Student: How does a binder grip a site that mixes greasy helical faces with charged side chains and a strand's backbone? The target is hydrogenase maturation factor HypA 2 from Bradyrhizobium diazoefficiens.

Target sequence: MHEMALCEGIIGIVEEEARKRAFAKVNVVCLEIGALSHVAPEALQFCFEAVAARTIAQGAKLEIVETPGTAWCMACSKSVEIKQRYEPCPSCGGYQLQVTGGEEMRVRELEVD

Starting minibinder: NLVIDENGKLAFIFSDEERERLRKEAEKYEGRPYAFDDDEFERALDLIYELKVVYGFDEKFIKYLEEKLEKLWKKYQ

Predicted complex (target, then binder):
Amino acid sequence: MHEMALCEGIIGIVEEEARKRAFAKVNVVCLEIGALSHVAPEALQFCFEAVAARTIAQGAKLEIVETPGTAWCMACSKSVEIKQRYEPCPSCGGYQLQVTGGEEMRVRELEVD
Amino acid sequence: NLVIDENGKLAFIFSDEERERLRKEAEKYEGRPYAFDDDEFERALDLIYELKVVYGFDEKFIKYLEEKLEKLWKKYQ
Repeated sequence: MHEMALCEGIIGIVEEEARKRAFAKVNVVCLEIGALSHVAPEALQFCFEAVAARTIAQGAKLEIVETPGTAWCMACSKSVEIKQRYEPCPSCGGYQLQVTGGEEMRVRELEVD
Repeated sequence: NLVIDENGKLAFIFSDEERERLRKEAEKYEGRPYAFDDDEFERALDLIYELKVVYGFDEKFIKYLEEKLEKLWKKYQ
């Protein structure tokens, strides 16, 4: 489950910043996740809760903000919204799409004490 | 960068560099077929056991994690 490794990375960064800035506690971690990422939010929630439990982020809430998947359709010469990689263009049914957005995996902010 | 959020609470905003590092970590798994295999399940069980035995978390929290893990196993196998 790759969500475990992602959460370990997130918590590692959170702990590094907490040490630098002497945060007493982390209450919320806000993540920006693209619709085209290969992340199951439910699995990510579990992994976060378990990994964070032994850290300054113990009991912290993970908030996930989804960003839309977007692609440039070469045949239509326009941007279209897509929900999965490799699906056909919703306008023309063609497959000449170049992904332009929706692949984000970013920590946006922490709420701390 | 530390700021005061809309609720008057202290917040830390991650830099583009830190966001990029997290994105690169996720890329290690992009394109990989999802497989909740025995190793990944065992890693999760080992972590829950460590929380119980080493860190002393109460039984209610441990049972909560075990139930979530069981649901994920059933959903994604």

Tutor: It must cover nonpolar surface while giving polar groups partners. Every structure and outcome here comes from prediction, not measurement.

Student: Do the binder replacements R19N, P33G and L47K improve affinity?

Tutor: Yes, predicted affinity improves, and this mutant becomes the working design. Asn19 keeps a hydrogen bond to target Val107's backbone and rests against Arg106. Gly33 gains a backbone bond to target His38, while Lys47 retains leucine's contacts with target Ala50 and Val51 and adds Met4. The three share the credit.

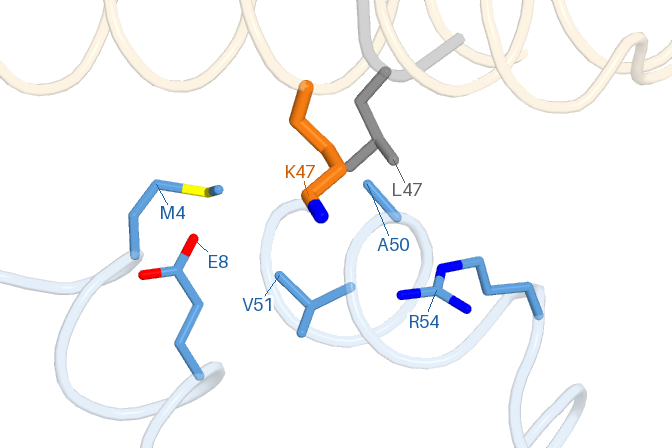
L47K near target Met4, Ala50 and Val51, with the old side chain gray, the new orange and target residues blue. Throughout, dashed lines are the polar contacts of just the one model drawn; the text counts only contacts that most of the models share.

Student: Could A11K with Y34P boost binding?

Tutor: No, predicted binding stays level. Ala11 only grazes the target strand; Lys11 forms a salt bridge with its Glu109, perhaps too exposed to water to pay. Binder position 34 remains peripheral.

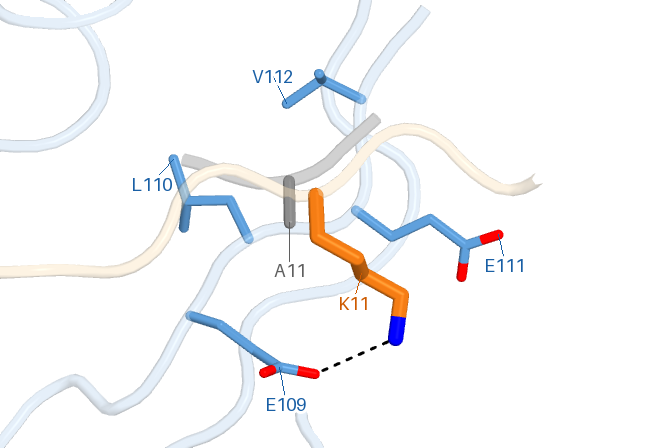
A11K beside target Glu109 and Glu111.

Student: Should I expect L65I to boost binding?

Tutor: No, expect a decline. Ile65 still meets target Phe46 and adds Glu49, but the binder's loop loses contacts with target His38 and Ala40. Branching nearer the backbone may disturb how the helix sits.

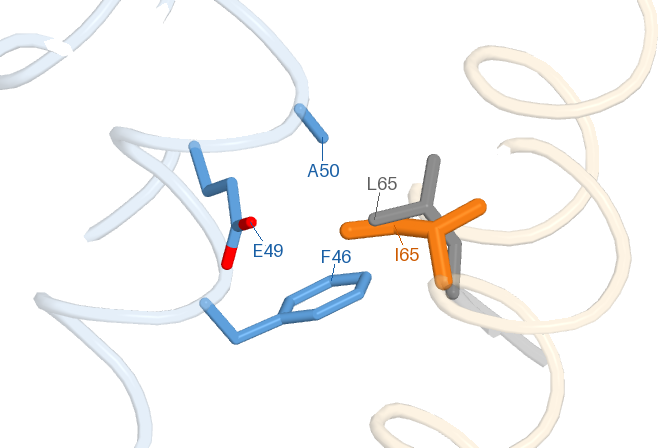
L65I beside target Phe46 and Glu49.

Student: Say whether K9N, K68I and L72Y raise binding.

Tutor: They don't; they lower predicted binding. Binder Lys9 and Lys68 give up salt bridges with target Glu111 and Glu49, and Tyr72 reaches target Ala40 but loses leucine's contact with Phe46. Any of these could be responsible.

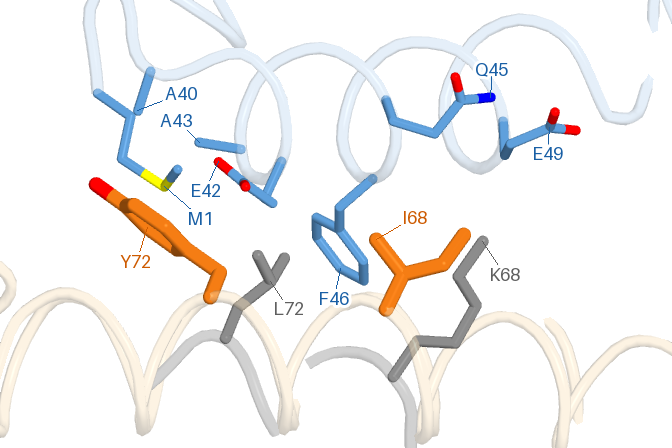
L72Y and K68I near target Ala40, Phe46 and Glu49.

Student: Quick check on L10K, I13Q and L72H: gain, loss, or wash?

Tutor: A predicted loss. Lys10 preserves the backbone pairing with target Val112, but Gln13 slips away from target Glu109, and His72 drops target Glu42. All three replace greasy side chains with polar ones, plausibly loosening the packing.

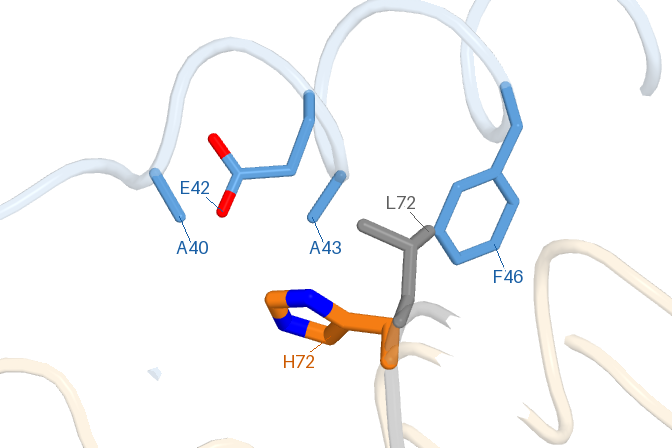
L72H near target Glu42, Ala43 and Phe46.

Student: Do K68Y and L69M improve affinity?

Tutor: No, modelled affinity is steady. Both positions still lean on target Phe46. Tyr68 trades the salt bridge with target Glu49 for a hydrogen bond to Glu42's backbone, possibly an even exchange.

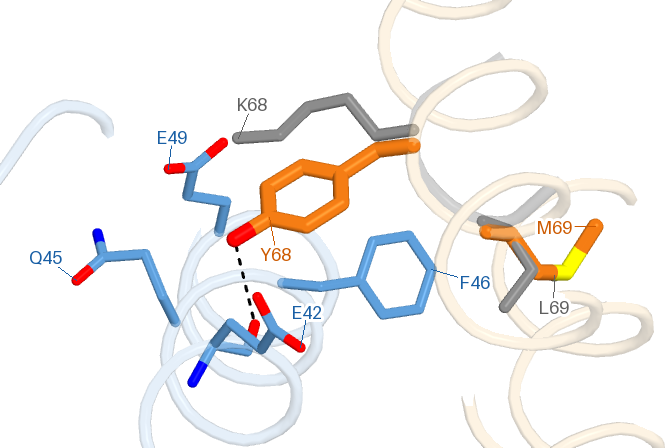
K68Y and L69M near target Glu42, Phe46 and Glu49.

Student: Could Y34P alone boost binding?

Tutor: No, binding is predicted to stay level. Tyr34 merely brushes target His38, and Pro34 target Met1, so neither appears to contribute much.

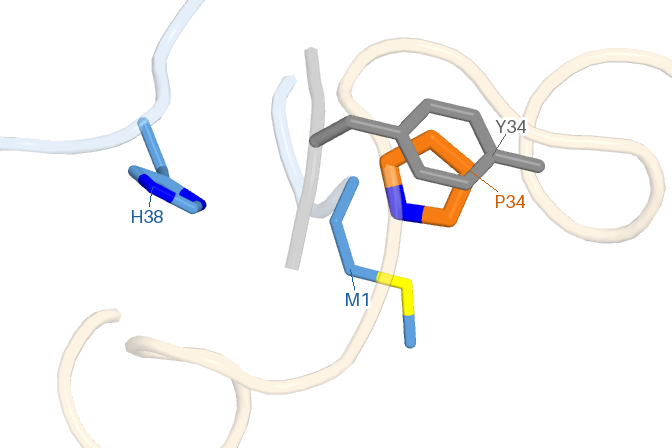
Y34P near target Met1 and His38.

Student: Should I expect a boost from A35V and A44F?

Tutor: No, expect a steep decline. Val35 loses alanine's contacts with target Val39 and Ala40. Phe44 extends beyond target Phe46 to Met1, Met4, Ala43 and Cys47, yet binder Gly33 loses its bond to target His38. The added bulk may displace the binder's loop, so touching more residues need not mean fitting better.

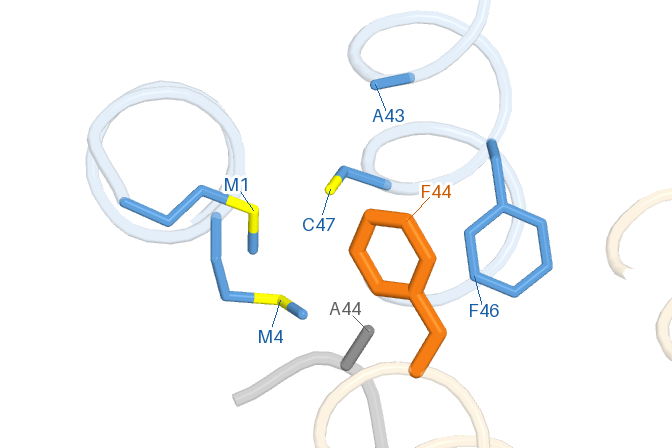
A44F among target Met4, Ala43, Phe46 and Cys47.

Student: Say whether I13H raises binding.

Tutor: It doesn't; computed binding is flat. His13 lies against target Glu109 as isoleucine does and adds a hydrogen bond, which may only repay the cost of shedding water.

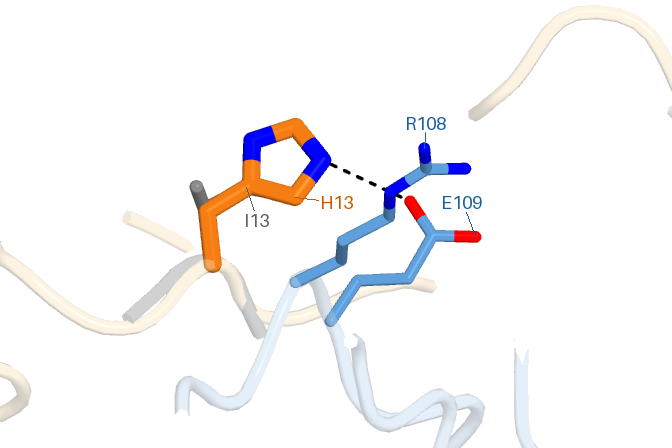
I13H beside target Arg108 and Glu109.

Student: A26T, E27M and L72R: gain, loss, or wash?

Tutor: A large predicted loss. Thr26 engages target His2 and Leu6, and Met27 makes no lasting contact. Arg72 bridges to target Glu3 but leaves Glu42, while binder Tyr29 loses its bond to target His2. Each mutant replacing Leu72 has fared worse, though always with other replacements present.

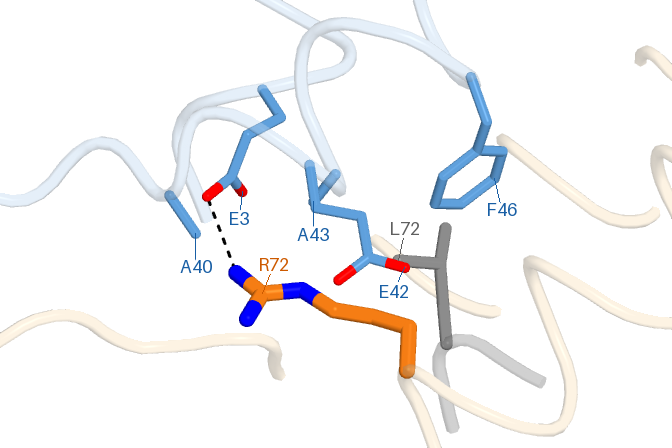
L72R near target Glu3, Glu42 and Phe46.

Student: Does L69A improve affinity?

Tutor: Yes, predicted affinity improves, and L69A joins the working design. Ala69 still touches target Phe46, and binder Phe36 now settles against target Phe46 and Cys47. Trimming leucine may make room for that ring. Phe36 also reaches Phe46 in the neutral Met69 mutant, so that contact alone cannot explain the gain.

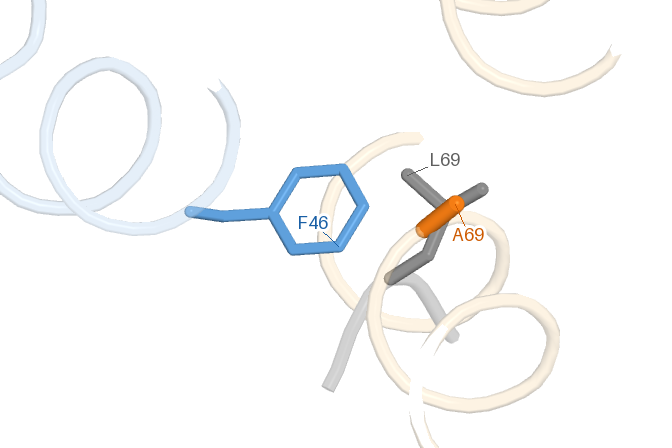
L69A beside target Phe46.

Student: Could Y29H and K68L boost binding?

Tutor: No, expect it to stay level. His29 keeps tyrosine's backbone bond to target His2 and its contact with Ala5. Leu68 covers target Phe46, presumably much as lysine's hydrocarbon stem does.

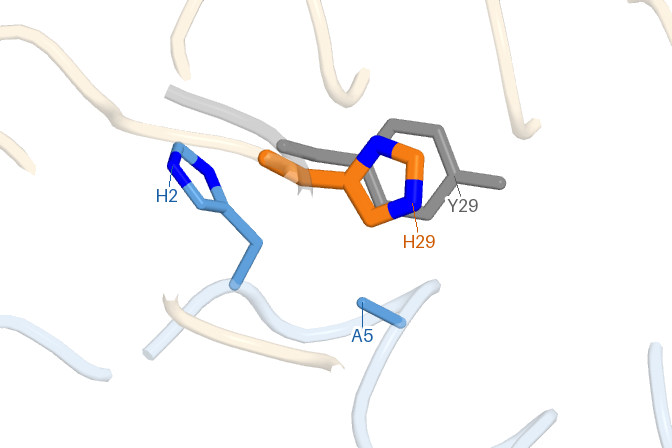
Y29H beside target His2 and Ala5.

Student: Should I expect a boost from A35Q, F36K and Y55R?

Tutor: No, expect a decline. Binder Ala35 and Phe36 cover target Ala40, Ala43, Phe46 and Cys47, whereas Gln35 and Lys36 find no stable contact, as one might expect of polar groups facing a greasy patch. Arg55 still bonds to target Arg54 but lacks tyrosine's packing.

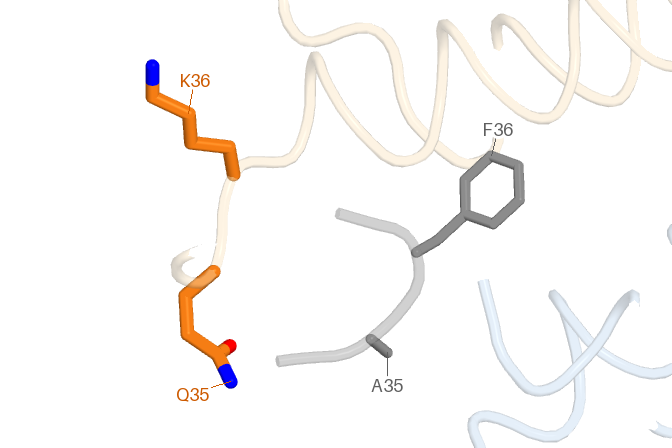
F36K and A35Q, with the old binder laid onto the new pose and no target residue close enough to draw.

Student: Say whether R21H, A35Y and L51W raise binding.

Tutor: They don't; predicted binding falls sharply. In the working design, Arg21 pairs with target Glu16, Ala35 meets target Ala40, and Leu51 lies on target Ala53 and Arg54. Larger rings may not fit, but the mutant cannot be placed reliably, so there are no new contacts to interpret.

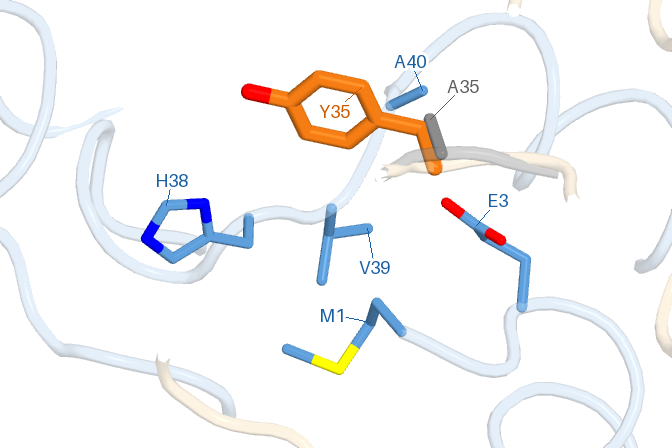
A35Y near target His38, Val39 and Ala40.

Student: E18L with E40N: gain, loss, or wash?

Tutor: A slight predicted gain, and both enter the working design. Glu18 sits close to target Glu17, a like charge; Leu18 instead nestles against that residue and Ile13. Asn40 keeps glutamate's bonds to the backbone of target Glu3 and Met4, and exchanges repulsion from Glu3 for a hydrogen bond. Either replacement could be helping.

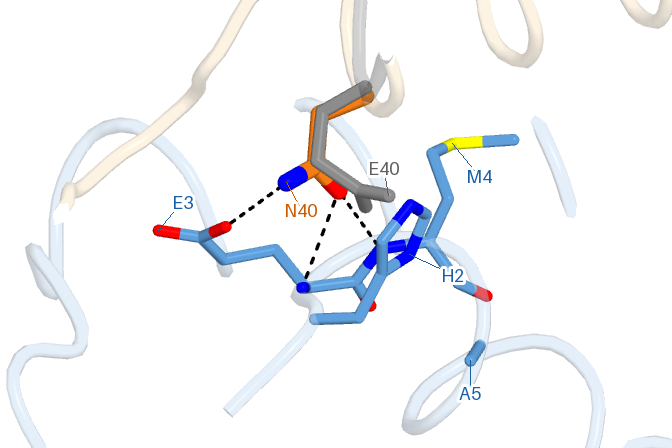
E40N beside target His2, Glu3 and Met4.

Student: Do Y34P and N40D improve affinity?

Tutor: No, computed affinity is steady. Pro34 stays at the margin. Asp40 restores negative charge near target Glu3 but keeps the bonds to the backbone of Glu3 and Met4, suggesting that these matter more than charge.

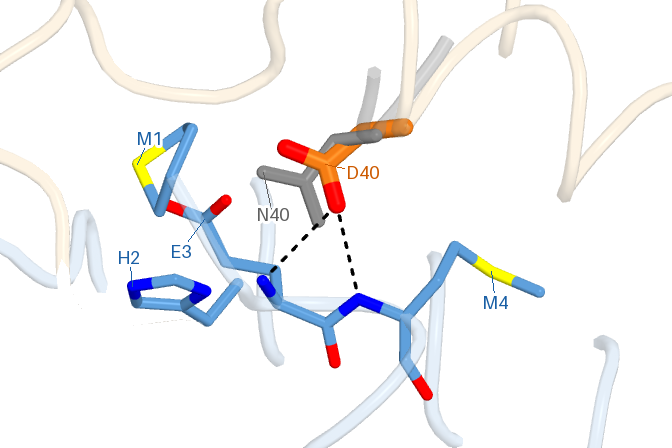
N40D near target Met1, Glu3 and Met4.

Student: Could N40H boost binding?

Tutor: No, it is predicted to reduce binding greatly. His40 touches only target Met1, forfeiting asparagine's hydrogen bonds to His2, Glu3 and Met4. Binder Phe36 also loses its bond to target Glu3. Backbone amides at the start of a helix need acceptors, and the ring probably cannot position one as Glu, Asn and Asp can.

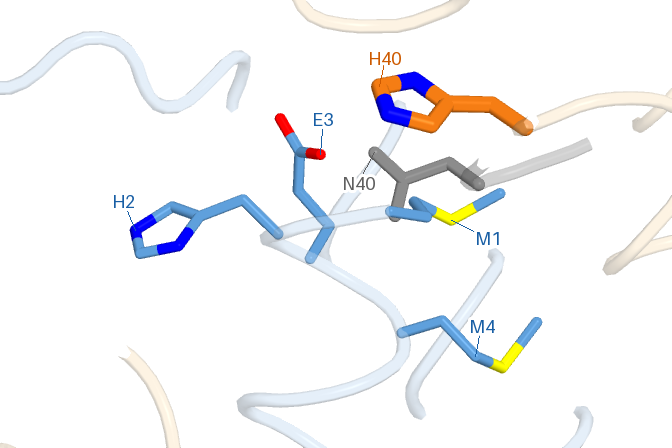
N40H near target Met1, His2, Glu3 and Met4.

Student: Should I expect L22F to boost binding?

Tutor: No, expect no change. Phe22 keeps target Leu6 and Ile10 but exchanges Gly9 and Ile13 for Leu31, Met105, Arg106 and Val107. This largely nonpolar surface seems to accept either shape.

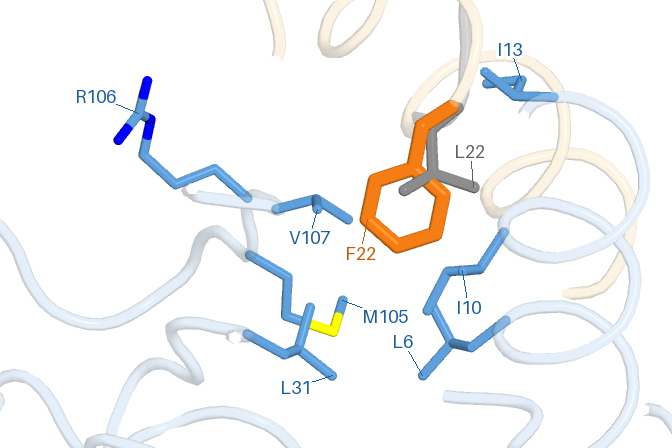
L22F among target Leu6, Ile10, Met105 and Val107.

Student: Say whether N1W, R21H and F57V raise binding.

Tutor: They don't; they lower modelled binding. Binder position 1 hardly engages the target either way. His21 touches target Ile13 but lacks arginine's salt bridge with Glu16, and the smaller Val57 keeps target Arg54 while losing Ala53. Either loss could matter.

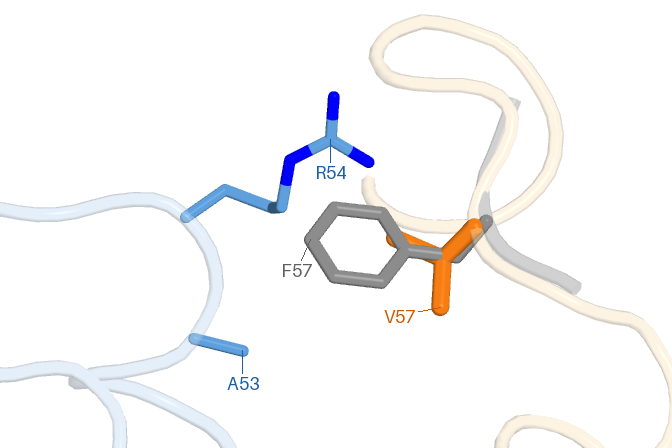
F57V beside target Ala53 and Arg54.

Student: Which design comes out best overall?

Tutor: The working design carrying E18L, R19N, P33G, E40N, L47K and L69A. It is predicted to bind far better than the start, with a confidently modelled interface.

Final sequence: NLVIDENGKLAFIFSDELNERLRKEAEKYEGRGYAFDDDNFERALDKIYELKVVYGFDEKFIKYLEEKAEKLWKKYQ

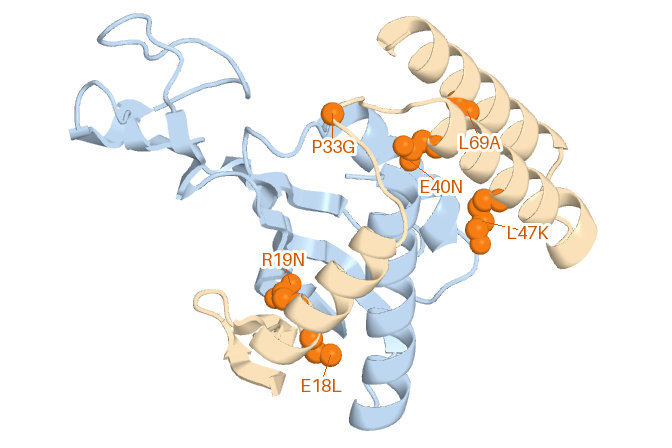
The final complex, with the target pale blue, the binder pale orange and side chains that differ from the start as orange spheres.

Student: So what does this target want from a binder?

Tutor: The predictions favor nonpolar cover for target Phe46 and its neighbors, supplied by binder Phe36, Leu65 and Leu72, with a small Ala69 alongside. Binder Leu51, Tyr55 and Phe57 continue that cover toward target Ala53 and Arg54. A second patch, around target Ile13, takes binder Phe14, Leu18 and either leucine or phenylalanine at 22.

They also favor partners for the target's backbone. Binder residues 10, 12 and 14 pair with its strand, Asn19 bonds to target Val107, and binder position 40 needs an acceptor such as Asn or Asp for target Glu3 and Met4.

The clearest things to avoid in the binder are histidine at 40 and isoleucine at 65. Combined replacements also argue, less directly, against enlarging Ala35 or Ala44 and against replacing Phe36 or Leu72. Extra polar contacts from binder positions 11 and 13 bring no predicted benefit.